# Shaping a helical minibinder against an Xre/MbcA/ParS-like antitoxin

We begin with a helical minibinder of 75 residues that lays its first and third helices against a largely helical target, the antitoxin Xre/MbcA/ParS-like toxin-binding domain-containing protein from Actinomycetes.

Here is the target: MKDRIDLVVEGFRDGLDSLQGYLKELPQGDEYTTGFEAAHAALAPIAWSHAVGAKINTGEARKALGGVTRQALAKRVENGSLLGLPGRGTTYYPSWQFDFRRNEIRPAVKRLLRVFKSYDEYDPFMIASWMTEPNADLDQARPADLIENEEEVDQLIKVATATVRRWSS

And here is the starting design: MSIVVTILLLKLPELQEAAREGGDPKELIKELKELKEEFEDALEKVDPDDKEDVSILKFGIRKTSVMIDDLEEEL

Co-folded model of the target and the binder:
């Protein structure tokens, strides 16, 4: 199987090849630096996605909740009913928190975040990472896939509690 | 996110997958300790006002530490 980096490079090369007639007409510049910076800009979202899974920005989160204000989102983060990840120019919100059909935050999110807030070194990226990884205590399921099922939430909370204890020791 | 932080963060998925697939714990601990040092060095040099980079570097340190502890329990 191809490495994920090889696939990104192949796609980027194909995109440039489709434009090569246009590119030949541009003024000469520091093409190496430009290419390096473009590759970095393409890879940063991939790095985010691998670390924390699917996420939406502040505007998308407002829409998902029926048009709430930025202040209302911030209040939910502050009071522990929503997890926010700081980014440049926006806050990102892991997607598993939202019931998009009901325009609400899943009630299980507050229960889950309460477990993690009980531990002194609270880190929202650690929570998001944990939610997106296959978990041996959940038969290799990802917590993010289980939180949408009400019957799985109690087990998810038990595993999260055990995890916090290991992180605290 | 800066170039340095992006590169370091991209090293994690490969080690996470190797740990899940039952890779050699001693070799994985060595690689994780090297990566943890890279996160720590980067955190020392980062612009403290770059809140995104600071947050991600702190995450990298914590994540590698937890993975190392888990692997050391297997020894």
């Amino acid at each position: 199987m191809k490495d994920r980096i090889d696939l990104v490079v192949e796609g980027f090369r194909d995109g440039l090849d489709s434009l090569q007639g246009y590119l030949k007409e541009l003024p000469q510049g520091d093409e190496y630096t430009t290419g390096f910076e473009a590759a970095h800009a393409a890879l940063a979202p991939i790095a985010w996605s691998h670390a924390v899974g699917a996420k939406i920005n502040t505007g998308e989160a407002r829409k998902a909740l029926g048009g709430v204000t930025r202040q209302a989102l911030a209040k939910r983060v502050e009071n522990g009913s929503l997890l926010g990840l700081p980014g440049r120019g926006t806050t990102y919100y892991p997607s598993w928190q939202f019931d998009f059909r009901r325009n609400e935050i899943r009630p299980a999110v507050k229960r889950l975040l309460r477990v993690f807030k009980s531990y002194d070194e609270y880190d929202p990226f650690m929570i998001a990472s944990w939610m997106t990884e296959p978990n041996a205590d959940l038969d290799q399921a990802r917590p993010a896939d289980l939180i949408e099922n009400e019957e799985e939430v109690d087990q998810l909370i038990k595993v999260a509690t055990a995890t916090v204890r290991r992180w605290s020791s | 996110m800066s170039i340095v932080v992006t590169i370091l963060l991209l090293k994690l998925p490969e080690l996470q997958e190797a740990a899940r697939e039952g890779g050699d714990p001693k070799e994985l601990i060595k690689e994780l300790k090297e990566l943890k040092e890279e996160f720590e060095d980067a955190l020392e040099k980062v612009d403290p006002d770059d809140k995104e980079d600071v947050s991600i570097l702190k995450f990298g340190i914590r994540k590698t530490s937890v993975m190392i502890d888990d692997l050391e329990e297997e020894l």

Every structure and every effect on binding we discuss is computed, and none is measured.

The binder's N-terminus and first helix run from target Phe36 and His40, past Ala47 and His50, to Glu133 and Pro134. Its third helix covers target Trp48, Phe125, Met126 and Trp167. Salt bridges flank these nonpolar contacts: binder Asp50 and Asp53 pair with target Arg88, while binder Arg62 and Lys63 pair with target Glu121 and Glu133, respectively.

Each trial alters the best binder so far, which we call the working design, and is compared with it. Substitutions are always in the binder, and I label target residues as such.

## Around target His40 and Arg88

Trial 1 puts phenylalanine in place of Ile3, at the start of the first helix, and is predicted to be neutral. Both side chains rest against target Phe36 and His40, although the backbone hydrogen bond to that histidine disappears. The larger ring finds no new partner, and we keep isoleucine.

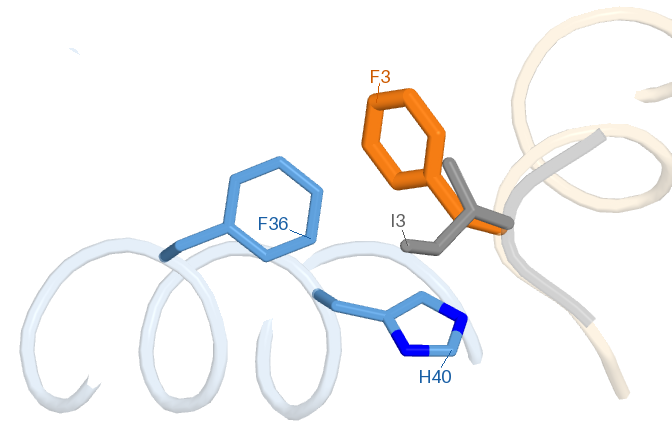
Phenylalanine in place of Ile3 beside target Phe36 and His40, with the old side chain gray, the new one orange and the target's residues blue. Dashes in these pictures mark polar contacts in a single prediction; only those that persist from model to model count as bonds in the text.

Trial 2 combines phenylalanine in place of Leu9, in the first helix, with isoleucine in place of Glu52, in the third. Predicted affinity falls sharply. Phe9 keeps leucine's contacts with target Ala47 and Ala51 and adds target Trp48. Ile52 leaves that tryptophan, lies against target Pro86 and Gly87, and lacks glutamate's hydrogen bond to the backbone of target Arg88. Losing this polar anchor is a plausible cause, but we cannot separate the substitutions.

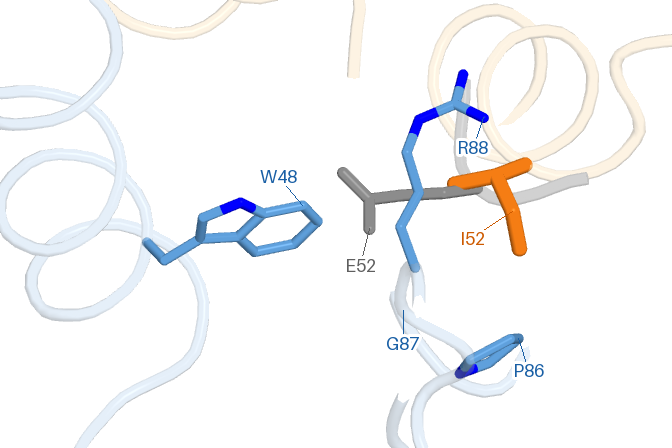
Isoleucine in place of Glu52, with target Trp48, Pro86, Gly87 and Arg88.

## The Phe125 and Met126 patch and the surrounding contacts

In trial 3, the third helix takes aspartate in place of Glu52 and histidine in place of both Phe59 and Arg62. The result is a large predicted loss. Originally, Phe59 lies across target Phe125, Met126 and Ser129, and Arg62 pairs with target Glu121. Histidine is more polar than phenylalanine and usually uncharged, so it may fill neither role. The variant has no reliable placement, however, so its new contacts are unknown.

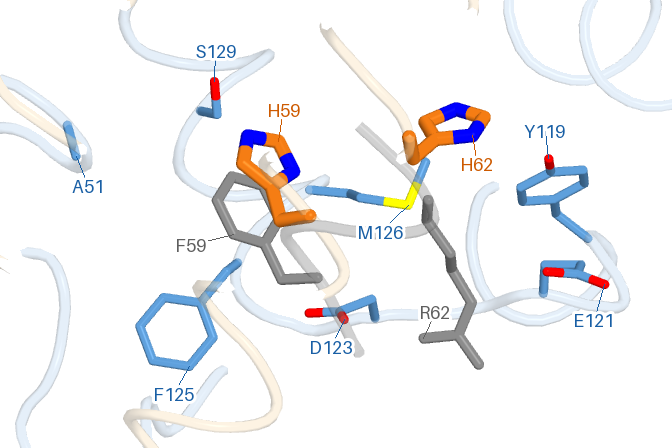
Histidine in place of Phe59 and Arg62, near target Glu121, Phe125, Met126 and Ser129.

With histidine in place of Arg20, late in the first helix, trial 4 underperforms in silico. Arginine leans on target Pro134, which the shorter histidine hardly reaches. Farther away, Glu52 takes over from Asp53 in pairing with target Arg88, and Ile56 loses contact with target Phe125. The cost may therefore be spread across the interface.

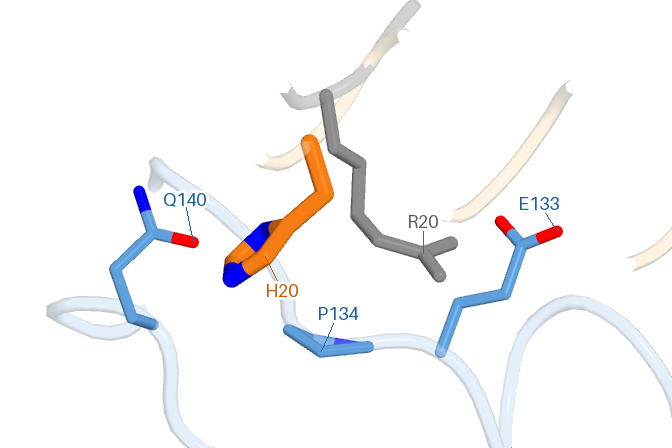
Histidine in place of Arg20, with target Glu133, Pro134 and Gln140.

Trial 5 brings leucine in place of Met1, phenylalanine in place of Thr6 and histidine in place of Lys63. The modelled interaction gets much weaker. In the working design, Met1 touches target Ala44 and Trp48, Thr6 hydrogen-bonds to target His40, and Lys63 engages target Ser129 and Glu133. Phenylalanine lacks threonine's hydroxyl and histidine lacks lysine's dependable charge, but the new geometry is too uncertain to tell us what matters.

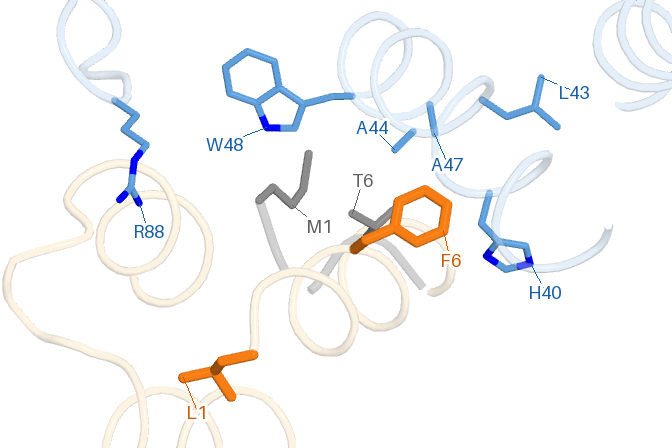
Phenylalanine in place of Thr6 and leucine in place of Met1, near target His40, Leu43, Ala44 and Trp48.

Trial 6 makes one substitution, tryptophan in place of Arg62, and it is predicted to be strongly deleterious. Arginine offers a positive tip to target Glu121 and a flexible stem to target Met126. Although the variant cannot be placed with confidence, the loss belongs to this position, and we can infer that a bulky, neutral ring suits it poorly.

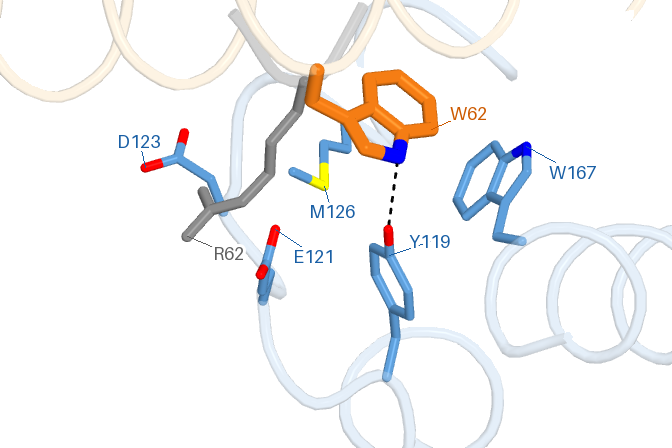
Tryptophan in place of Arg62, with target Tyr119, Glu121, Asp123, Met126 and Trp167.

For trial 7 we have methionine in place of Leu10, leucine in place of Arg20 and alanine in place of Lys63. Predicted affinity drops steeply. Leu10 normally sits against target Ile46 and Ala47, and Arg20 against target Pro134, while alanine cannot reproduce the salt bridge from Lys63 to target Glu133. No dependable arrangement emerges, and any of the three substitutions could contribute.

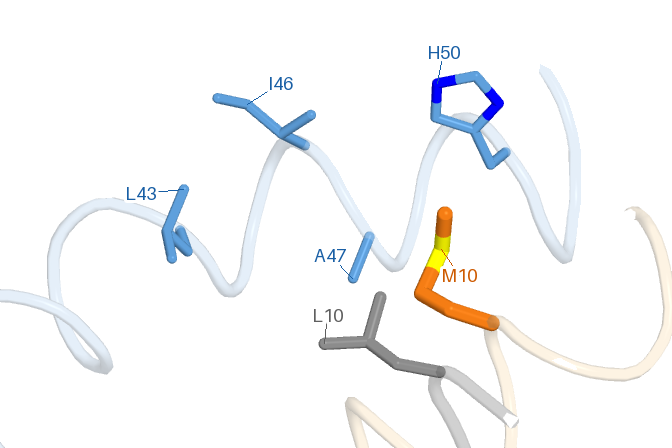
Methionine in place of Leu10, with target Leu43, Ile46, Ala47 and His50.

Trial 8 changes all three helices, with glutamate in place of Gln16, threonine in place of Pro25 and tryptophan in place of Ser55. It underperforms by a wide margin in silico. Glutamine's hydrogen bond to target Glu133 gives way to two neighboring negative charges. Position 25 has no lasting target contact either way. Trp55 keeps serine's partner, target Phe125, and adds target Pro86, Asp123 and Pro124, while contacts shift near the binder's N-terminus. More contact need not help: repulsion, crowding or both may outweigh it.

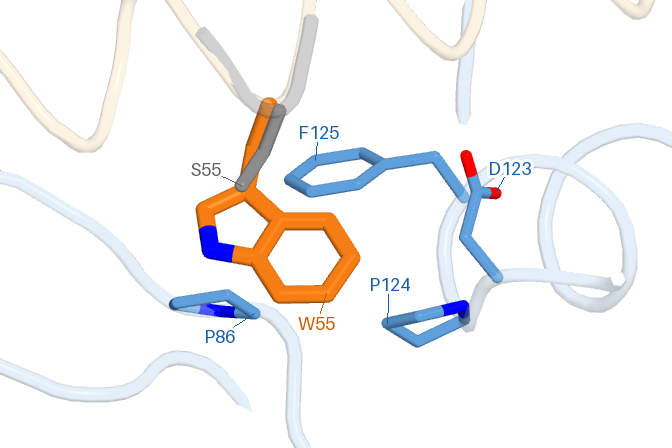
Tryptophan in place of Ser55, with target Pro86, Asp123, Pro124 and Phe125.

Leucine in place of Arg62 and alanine in place of Val66, a turn apart on the third helix, give trial 9 a large predicted loss. Leucine cannot form a salt bridge with target Glu121, and alanine offers less surface than valine to target Trp167. This reasoning rests on the old contacts, because the variant's position is unresolved.

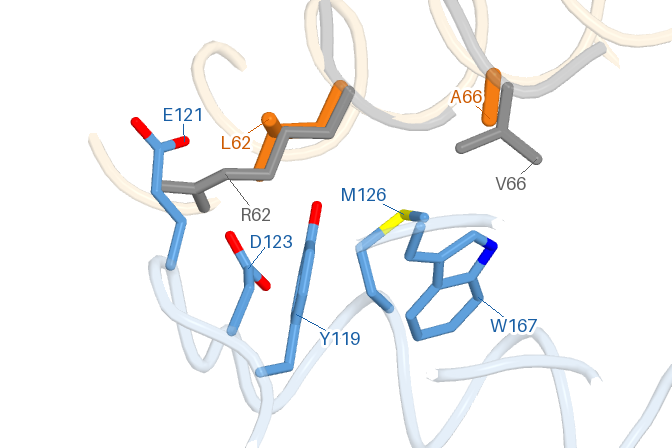
Leucine in place of Arg62 and alanine in place of Val66, near target Glu121, Met126 and Trp167.

Trial 10 puts asparagine in place of Asp53, early in the third helix, and the modelled interaction becomes far weaker. Aspartate forms a salt bridge with target Arg88, whereas asparagine holds no persistent contact. Since the two are almost the same size, the negative charge is probably what counts. Our working design is still the starting sequence.

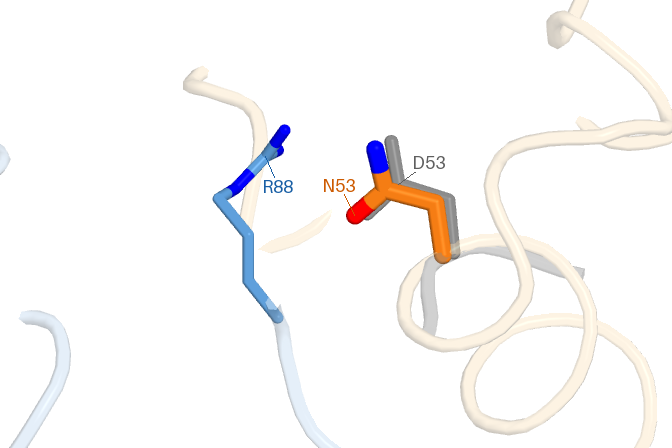
Asparagine in place of Asp53, with target Arg88.

## Target His50 and the edges of the interface

Trial 11 introduces leucine in place of Pro13, glutamine in place of Glu31 and lysine in place of Asp69. Predicted affinity rises. In the first helix, proline touches only target His50, while leucine also covers target Ala47 and Ala51 and generally suits a helix better. In the third, Lys69 makes hydrogen bonds that aspartate did not, to the backbone of target Arg166 and to target Ser169. Position 31, in the second helix, stays out of steady contact.

Along the way, Thr6 lets go of target Leu43, and Lys63 loses its hydrogen bond to target Ser129. Better packing and the new polar contacts could each explain the net gain, and all three substitutions enter the working design.

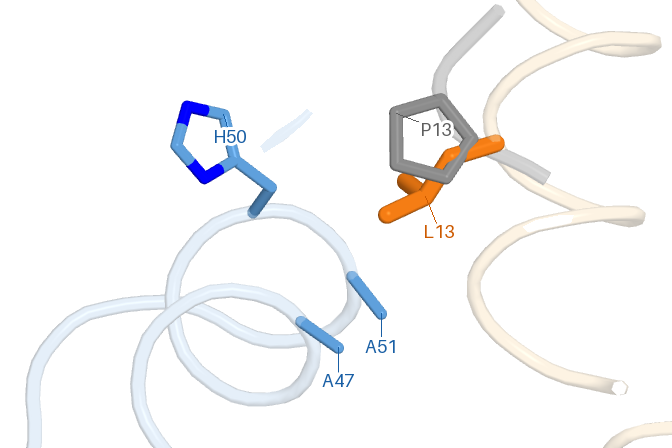
Leucine in place of Pro13, with target Ala47, His50 and Ala51.

Trial 12, glycine in place of Ser55 in the third helix, is predicted to be beneficial. Serine rests on target Phe125, and glycine only grazes it, while Arg62 gains a hydrogen bond to the backbone of target Trp167. Glycine usually destabilizes helices, but removing the side chain here may let this one settle more favorably on the target. We carry Gly55 forward.

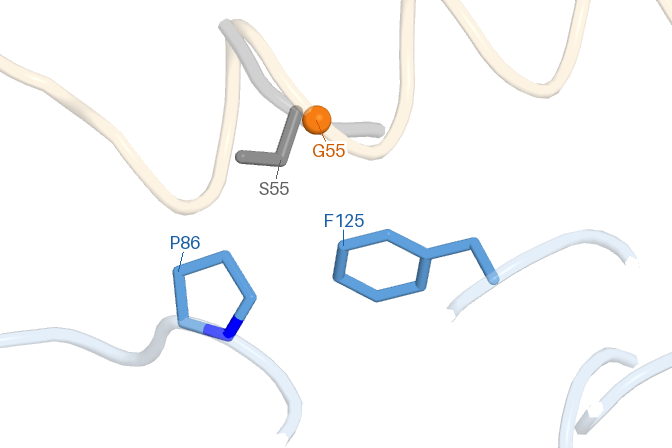
Glycine in place of Ser55, with target Pro86 and Phe125.

In trial 13, valine in place of Ile3 and lysine in place of Glu40 leave predicted affinity about level. The smaller valine keeps contact with target His40 but loses target Phe36. Binder position 40, in the second helix, has no regular partner on the target with either charge. Neither substitution is retained.

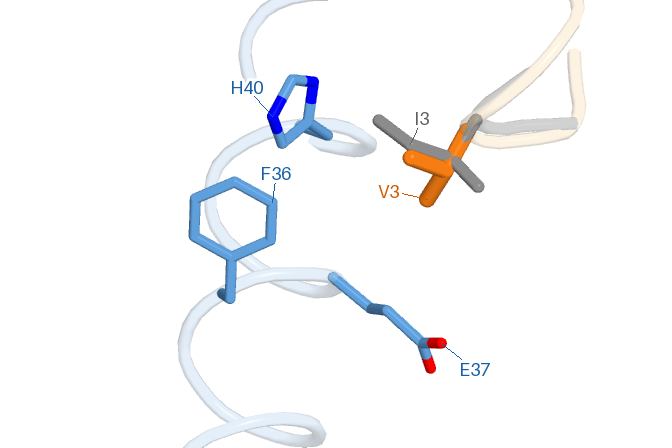
Valine in place of Ile3, with target Phe36, Glu37 and His40.

## Target Glu133, Trp167 and the two binding helices

Trial 14 pairs glutamate in place of Gln16 with alanine in place of Val66, and the modelled interaction weakens greatly. As in trial 8, a hydrogen bond to target Glu133 becomes an encounter between like charges. Alanine scarcely reaches target Trp167, and Arg62 loses its bond to that residue's backbone while gaining a salt bridge with target Asp123. Repulsion and lost packing are both reasonable explanations, though neither is tested alone.

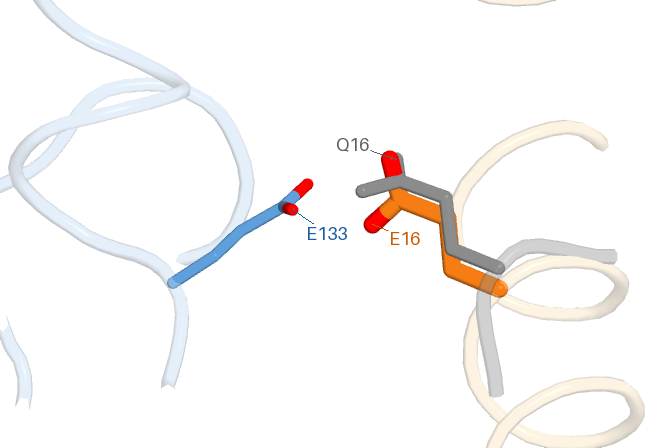
Glutamate in place of Gln16, with target Glu133.

Trial 15 uses phenylalanine in place of Gly55 and isoleucine in place of Phe59. We see a large predicted loss. Both positions face target Phe125 in the working design, so the pair adds bulk where removing a side chain helped and takes away the ring that also covers target Met126 and Ser129. Either could hurt, and we have no trustworthy new contacts to decide between them.

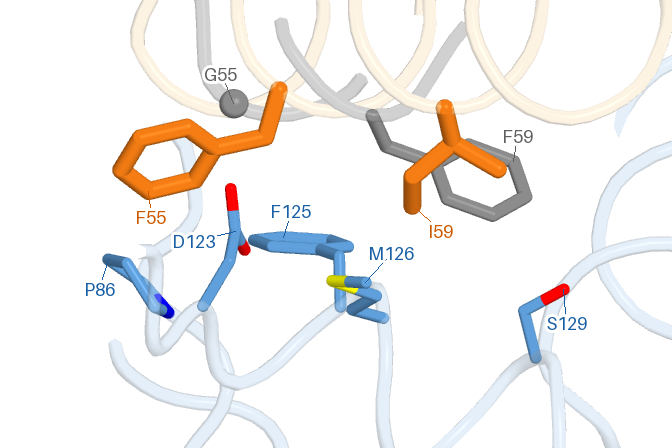
Isoleucine in place of Phe59 and phenylalanine in place of Gly55, near target Pro86, Phe125, Met126 and Ser129.

Trial 16 gives the first helix glutamate in place of Val4 and asparagine in place of Gln16. It outperforms the working design in silico, and both substitutions are kept. Position 4 makes no sustained target contact before or after, and asparagine hydrogen-bonds to target Glu133 as glutamine did. A neutral amide appears to suit that acidic neighbor, but the contacts do not explain the gain.

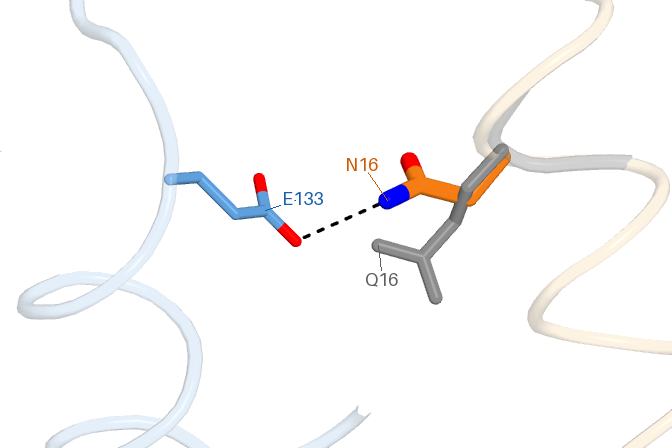
Asparagine in place of Gln16, with target Glu133.

In trial 17, the third helix receives alanine in place of Arg62, phenylalanine in place of Lys63 and arginine in place of Lys69. The combination is predicted to be highly deleterious. It removes the charges that pair with target Glu121 and Glu133 and alters the side chain reaching target Arg166 and Ser169. The missing salt bridges are a likely cause, although how this variant sits remains uncertain.

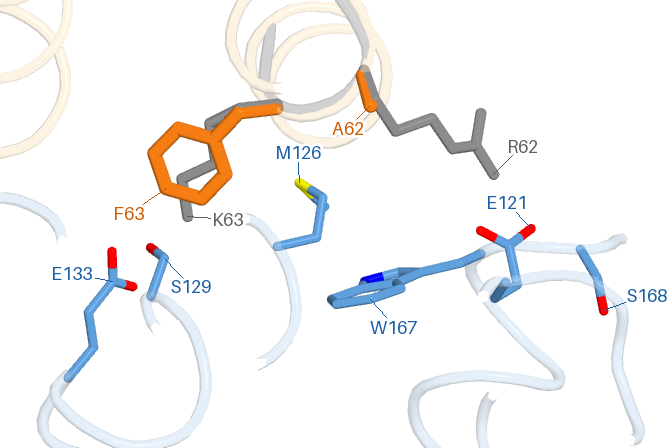
Alanine in place of Arg62 and phenylalanine in place of Lys63, overlaid on the earlier design's pose near target Glu121, Met126, Glu133 and Trp167.

Trial 18 has valine in place of Ile3, asparagine in place of Leu8 and serine in place of Thr64. The modelled interaction is essentially unchanged. This time valine retains both target Phe36 and His40, while positions 8 and 64, on the first and third helices, have no consistent target contact in either form. The working design stays as it is.

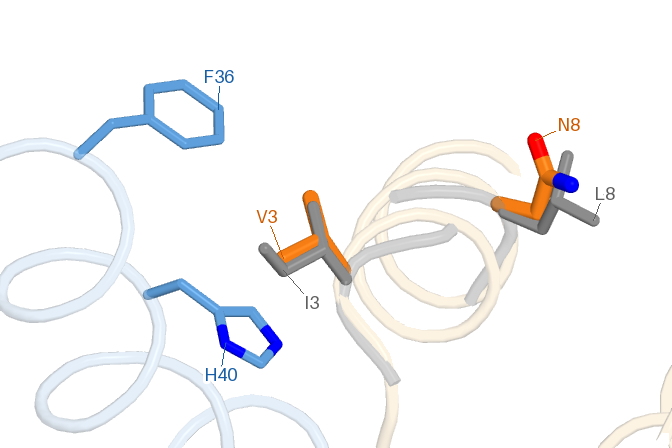
Valine in place of Ile3 and asparagine in place of Leu8, with target Phe36 and His40.

## The interface as a whole

The best design overall is the one from trial 16: MSIEVTILLLKLLELNEAAREGGDPKELIKQLKELKEEFEDALEKVDPDDKEDVGILKFGIRKTSVMIKDLEEEL

It carries Glu4, Leu13, Asn16, Gln31, Gly55 and Lys69, and it far outperforms the starting design in silico. Its confidently modelled interface also includes a salt bridge between Asp70 and target Arg166.

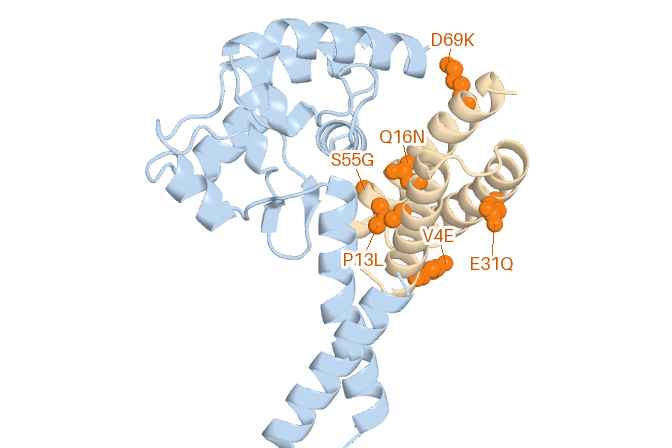
The final complex, with the target pale blue, the binder pale orange and the side chains that differ from the start as orange spheres.

So what does this target want from a binder? The predictions favor a nonpolar center bordered by complementary charges. On the first helix, that means a hydrogen-bonding Thr6 beside target His40 and leucines at 9, 10 and 13 around target Ala47, with latitude among hydrophobic residues at position 3. On the third, Ile56, Phe59 and Val66 cover target Trp48, Phe125, Met126 and Trp167. At the borders, the favored design offers acidic Asp50, Glu52 and Asp53 around target Arg88, basic Arg62 and Lys63 to target Glu121 and Glu133, a neutral amide at 16, and Lys69 to the target's C-terminal end.

Single substitutions give the clearest evidence: the predictions favor aspartate over asparagine at 53, arginine over tryptophan at 62, arginine over histidine at 20, and glycine over serine at 55. With less certainty, since these changes come in combinations, they also favor avoiding a negative charge at 16, an aromatic ring at 55, smaller side chains at 59 and 66, and the loss of glutamate at 52 or lysine at 63.